Minibinder design against a nucleotidyltransferase family protein

Target sequence: MKKSPLILIKPMYIDLSSLNYAFQTKPLLIGGMAMEYYGLRKSGADIDFVLTSADYVSLAKKHPDHLKDLYGDLGVCVGLFELWRTIMLFGYDFLADRALEEETYRVISLEKLLFLKTLGISVPKYEQDVRLLVQKIGDIQYGKDKQFGANHFVR

Starting binder sequence: EDEDEDDEEILRILMAVFADILKKKKGEDFRYIIKGLKKYSGNFEYIKQVIDFLQDYFDDDDFDDR

All structures and binding effects here were computed, not measured, and may be mistaken.

The first step changed binder glutamate 9 to tyrosine, in helix 1, where the glutamate only grazed target Val134 and Tyr142. The variant scored about level with the starting design, which remained the incumbent. The ring lay against target Val134 and Phe148, but the added packing brought no predicted benefit.

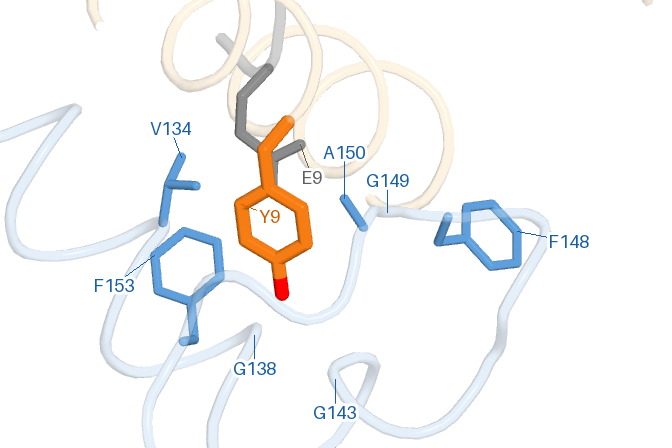
Glutamate 9 to tyrosine near target Val134 and Phe148, with the old side chain gray, the new one orange and target residues blue. Here and below, any dashes link polar atoms that lie close in one sampled model; the text goes by what most predictions agree on, which may be fewer bonds.

Step 2 paired arginine 12 to asparagine with lysine 25 to leucine. The arginine had no stable partner, while the lysine, in a loop, rested on target Phe94. The pair came out far behind in the prediction, with no reliable placement on the target. Neither substitution could be blamed individually.

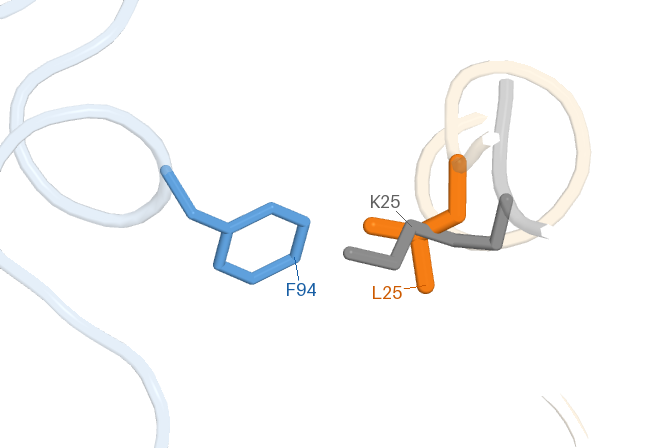
Lysine 25 to leucine beside target Phe94.

Step 3 took phenylalanine 18 to tyrosine, at a helix 1 position packed against target Phe115 and Thr118. It scored far below the incumbent and could not be docked with confidence. This largely nonpolar site probably had no room or partner for a hydroxyl.

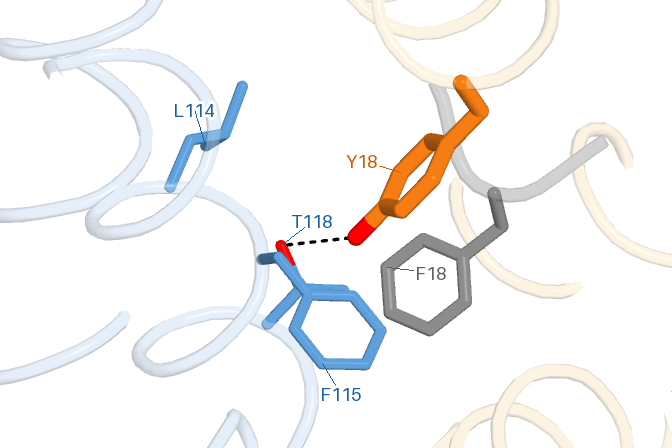
Phenylalanine 18 to tyrosine with target Leu114, Phe115 and Thr118.

In step 4, serine 41 to histidine replaced a helix 2 residue that just brushed target Ile121. The modelled interaction got much weaker, leaving no dependable binding mode. A ring may have been too bulky so near the target.

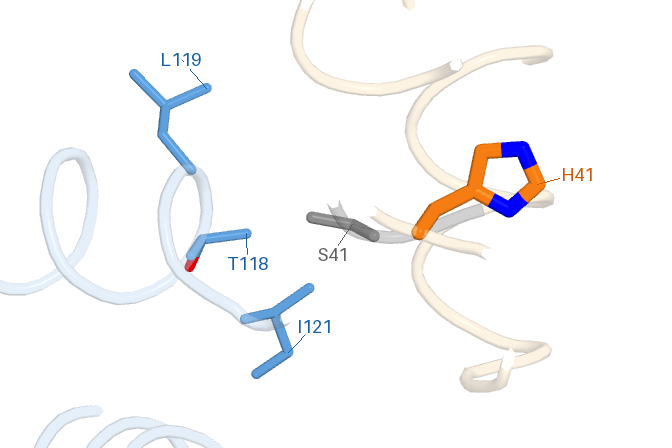
Serine 41 to histidine near target Thr118, Leu119 and Ile121.

Step 5 combined tyrosine 40 to phenylalanine and tyrosine 57 to phenylalanine. Binder Tyr40 touched target Leu119 and hydrogen-bonded through its backbone to target Ser122; binder Tyr57 made no lasting contact. The variant came out behind in the prediction. The new ring at 40 packed on target Ser122 without the hydrogen bonds, and binder Tyr46 left target Ile121. Those losses may have mattered, although position 57, still out of contact, could have affected the fold.

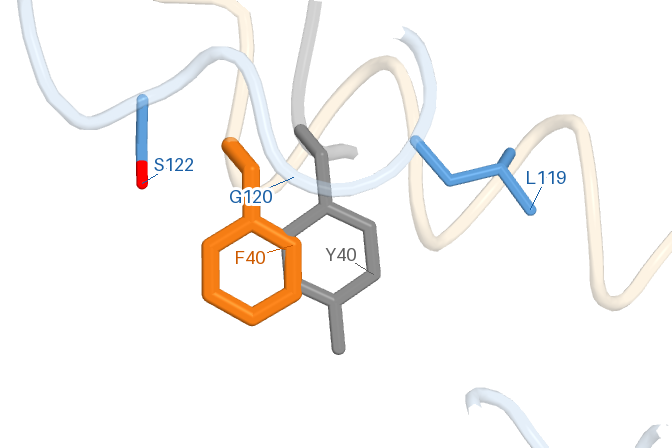
Tyrosine 40 to phenylalanine beside target Leu119 and Ser122.

Valine 17 to isoleucine, step 6, altered a helix 1 residue nestled against target Glu111 and Leu114. The result scored far below the incumbent, and its position on the target was uncertain. The fit was apparently too snug for another carbon.

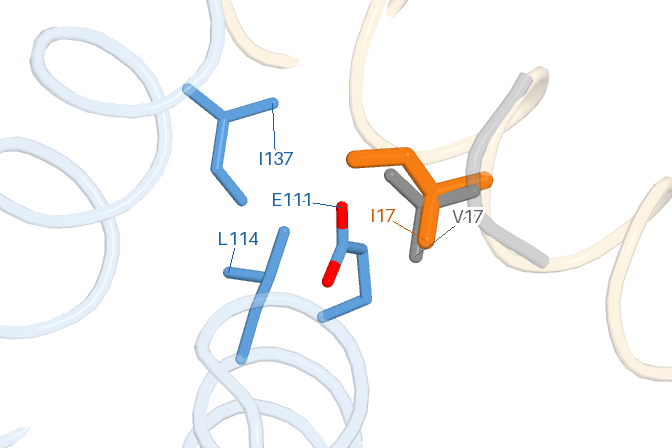
Valine 17 to isoleucine among target Glu111, Leu114 and Ile137.

Step 7 changed leucine 37 to valine where helix 2 met target Leu119. The modelled interaction weakened sharply, and no convincing complex formed. Valine is shorter and branches nearer the backbone, so it probably filled the space poorly.

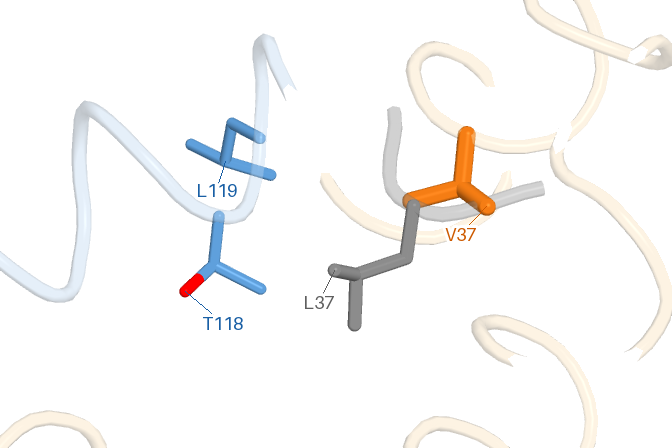
Leucine 37 to valine, overlaid on the incumbent's pose, with target Thr118 and Leu119.

Step 8 tried leucine 37 to isoleucine at the same contact with target Leu119. It scored below the incumbent, though less drastically than valine. Isoleucine kept that contact, but target Arg131 traded its salt bridge from binder Asp7 to binder Glu45, and binder Tyr46 lost target Ile121. Both variants suggested that early branching suited this site badly, with isoleucine's length partly compensating.

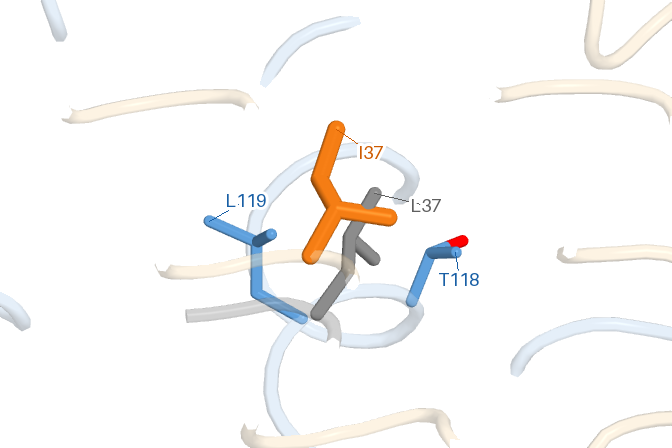
Leucine 37 to isoleucine with target Thr118 and Leu119.

Step 9 made two helix 1 substitutions, aspartate 7 to phenylalanine and aspartate 20 to serine. The aspartates formed salt bridges with target Arg131 and Arg98, respectively. This variant fell far behind in the prediction and had no trustworthy pose. Losing charge pairing was a plausible cause, but the bridges were not tested separately.

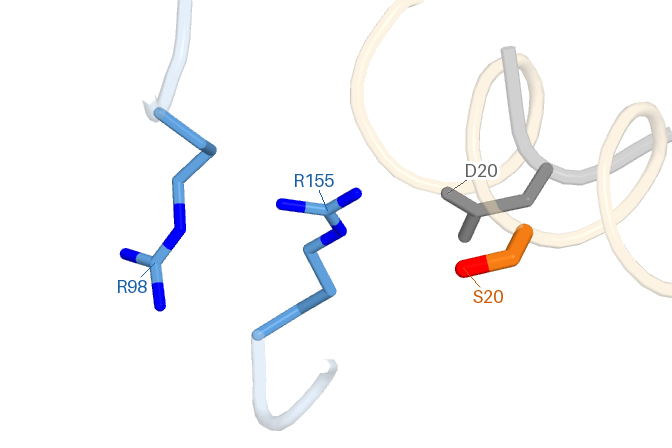
Aspartate 20 to serine near target Arg98 and Arg155.

Step 10 joined isoleucine 21 to threonine with leucine 37 to valine. The isoleucine sat against target Phe94, Lys112 and Phe115, and the leucine against target Leu119. The pair scored far below the incumbent, without a settled placement. The valine had done that alone, so the threonine's effect stayed unknown.

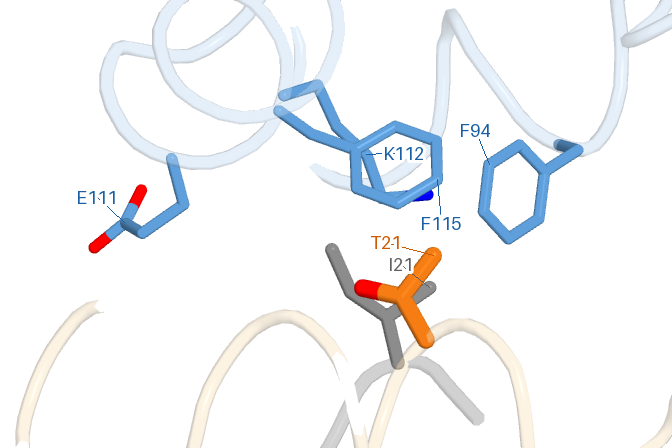
Isoleucine 21 to threonine among target Phe94, Glu111, Lys112 and Phe115.

In step 11, glycine 36 to histidine added a side chain to helix 2 where the glycine scarcely reached target Leu119. The modelled interaction got stronger, and this became the incumbent. The histidine packed on target Met88, although binder Tyr40 lost target Leu119. The ring probably filled vacant space, and replacing glycine may also have steadied the helix.

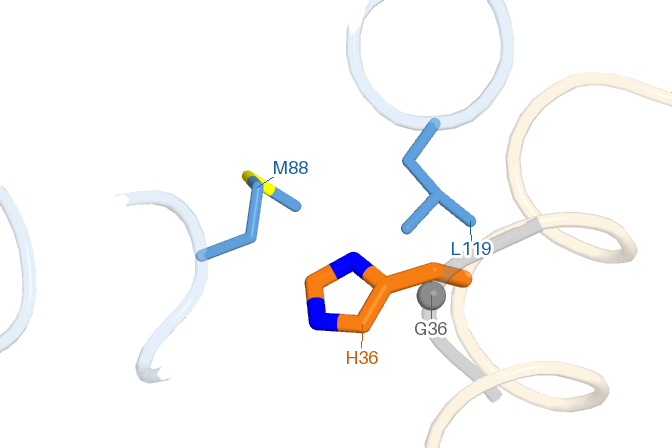
Glycine 36 to histidine with target Met88 and Leu119.

Step 12 changed arginine 12 to phenylalanine; the arginine now lightly touched target Gln141. The variant came out ahead in the prediction and was carried forward. Its ring met target Tyr142, Phe148 and Phe153, and binder Ile13 also reached target Tyr142. These aromatic neighbors likely suited a nonpolar ring better than a flexible, charged chain.

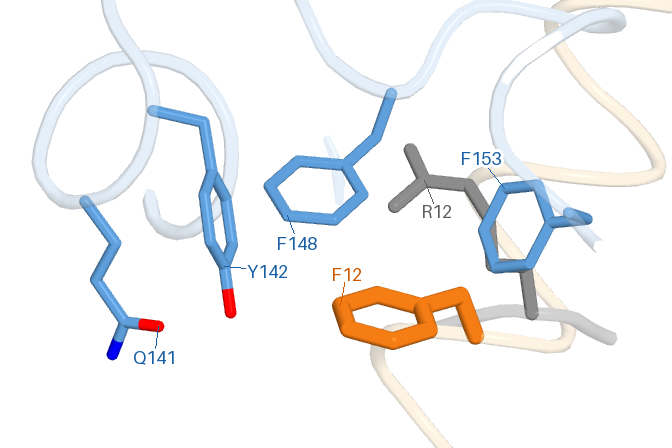
Arginine 12 to phenylalanine with target Gln141, Tyr142, Phe148 and Phe153.

Step 13 returned to glutamate 9 to tyrosine. In this incumbent, the glutamate packed on target Val134 and formed a salt bridge with target Lys146. This time the substitution scored below its parent. Tyrosine merely leaned on the lysine. Unlike in the first step, it removed a charge pair, which could explain the different outcome.

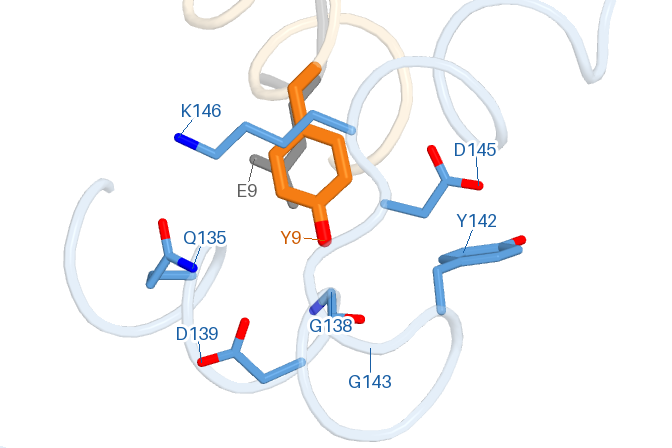
Glutamate 9 to tyrosine near target Tyr142 and Lys146.

Leucine 14 to alanine, step 14, shortened a helix 1 side chain lying on target Leu114 and Thr118. The modelled interaction became far weaker, with no credible docked structure. Alanine presumably left a cavity in the hydrophobic center of the interface.

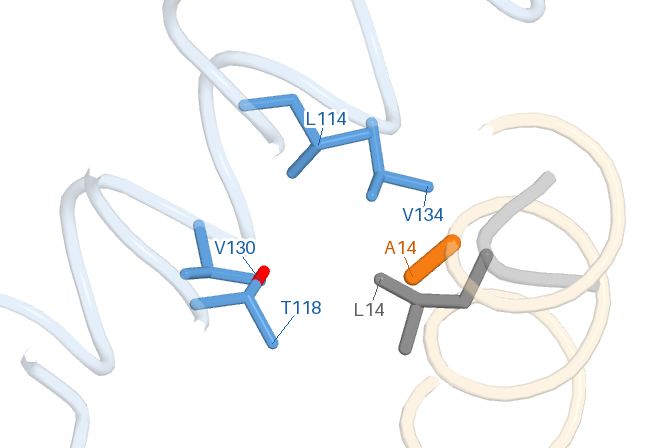
Leucine 14 to alanine among target Leu114, Thr118, Val130 and Val134.

Step 15 was glutamate 5 to asparagine, early in helix 1 and without persistent target contact. The prediction was essentially unchanged, and the incumbent stayed. Asparagine found no partner either, consistent with an exposed position.

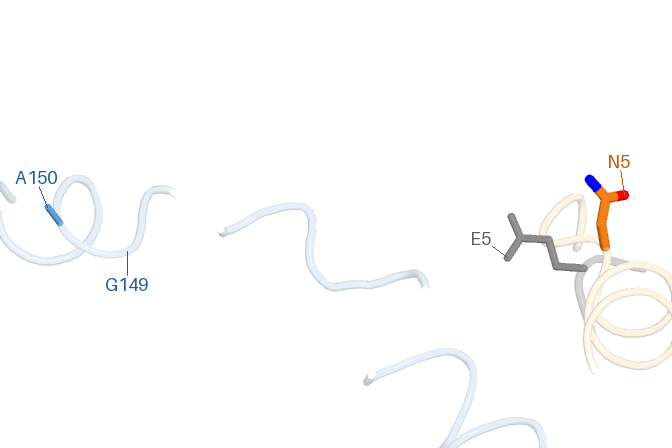
Glutamate 5 to asparagine with target Gly149 and Ala150.

Step 16 took tyrosine 46 to proline in helix 3, where the tyrosine then only skimmed target Arg131. It came out far behind in the prediction. Proline made no regular target contact, while binder Ile47 gained target Thr118. So slight a lost contact hardly explained the drop; proline may have distorted the backbone or removed support within the binder.

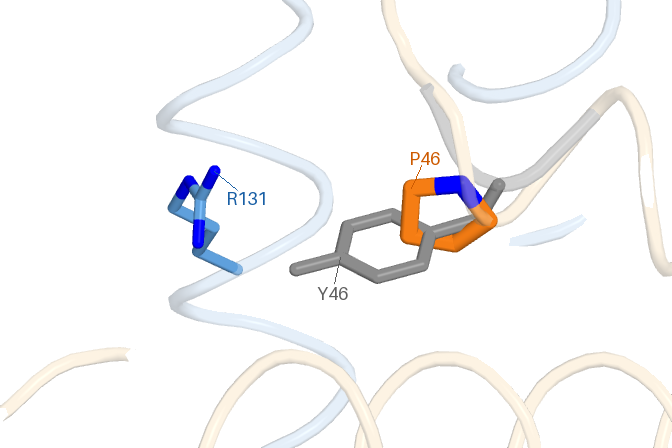
Tyrosine 46 to proline near target Arg131.

Step 17 combined isoleucine 33 to valine with tyrosine 40 to glutamate, both in helix 2. The isoleucine touched target Phe90 and Phe115, and the tyrosine now rested on target Ser122. The pair scored above the incumbent and replaced it. Valine kept only target Phe115, while glutamate packed on target Ile121 and hydrogen-bonded to both the backbone and side chain of target Ser122. Polar bonding to this loop plausibly helped, matching the decline when it disappeared in step 5, but neither substitution was isolated.

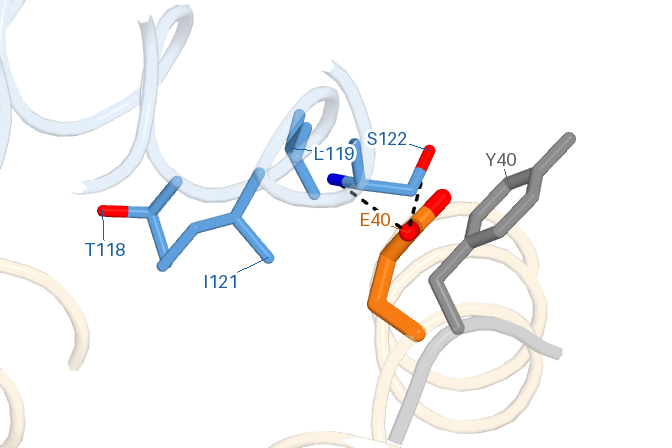
Tyrosine 40 to glutamate with target Leu119, Ile121 and Ser122.

In step 18, isoleucine 13 to valine trimmed a helix 1 residue touching target Val134, Ile137 and Tyr142. The variant scored about the same and was not kept. Valine lost only the tyrosine contact, which apparently contributed little.

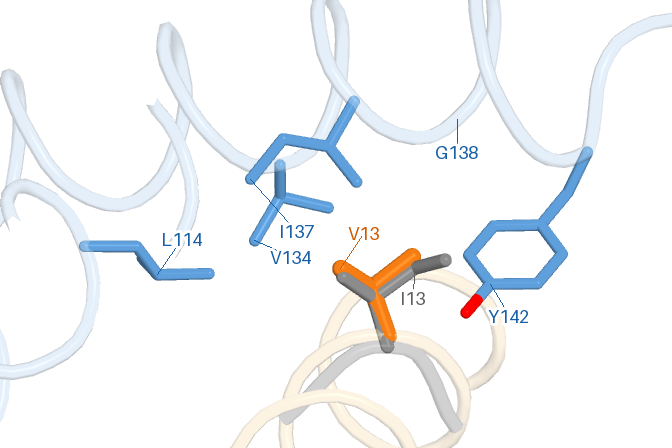
Isoleucine 13 to valine with target Val134, Ile137 and Tyr142.

The best design came from step 17 and finished far ahead of the start in the prediction, with a confidently modelled interface. It carried arginine 12 to phenylalanine, isoleucine 33 to valine, glycine 36 to histidine and tyrosine 40 to glutamate.

Final binder sequence: EDEDEDDEEILFILMAVFADILKKKKGEDFRYVIKHLKKESGNFEYIKQVIDFLQDYFDDDDFDDR

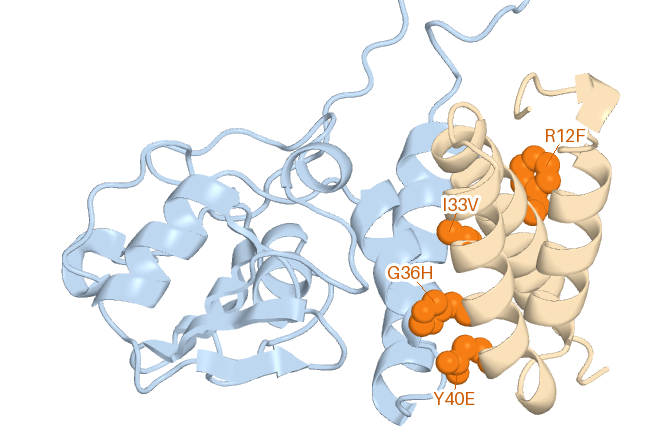
The final complex, with the target pale blue, the binder pale orange and side chains differing from the start as orange spheres.

Overall, the predictions favored a closely fitted hydrophobic core: binder Leu14, Val17 and Phe18 on the target helix bearing Leu114, Phe115 and Thr118, and binder Leu37 on target Leu119. Around it, they favored an aromatic ring at binder position 12 against target Tyr142, histidine at 36 against target Met88 and, less certainly, a hydrogen-bonding glutamate at 40 facing target Ser122. Binder Asp7 and Asp20, paired with target Arg131 and Arg98, seemed worth keeping, as did glutamate at 9. Valine was tolerated at binder positions 13 and 33. The changes to avoid were shrinking 14, enlarging 17 or 41, adding a hydroxyl at 18, branching near the backbone at 37 and placing proline at 46.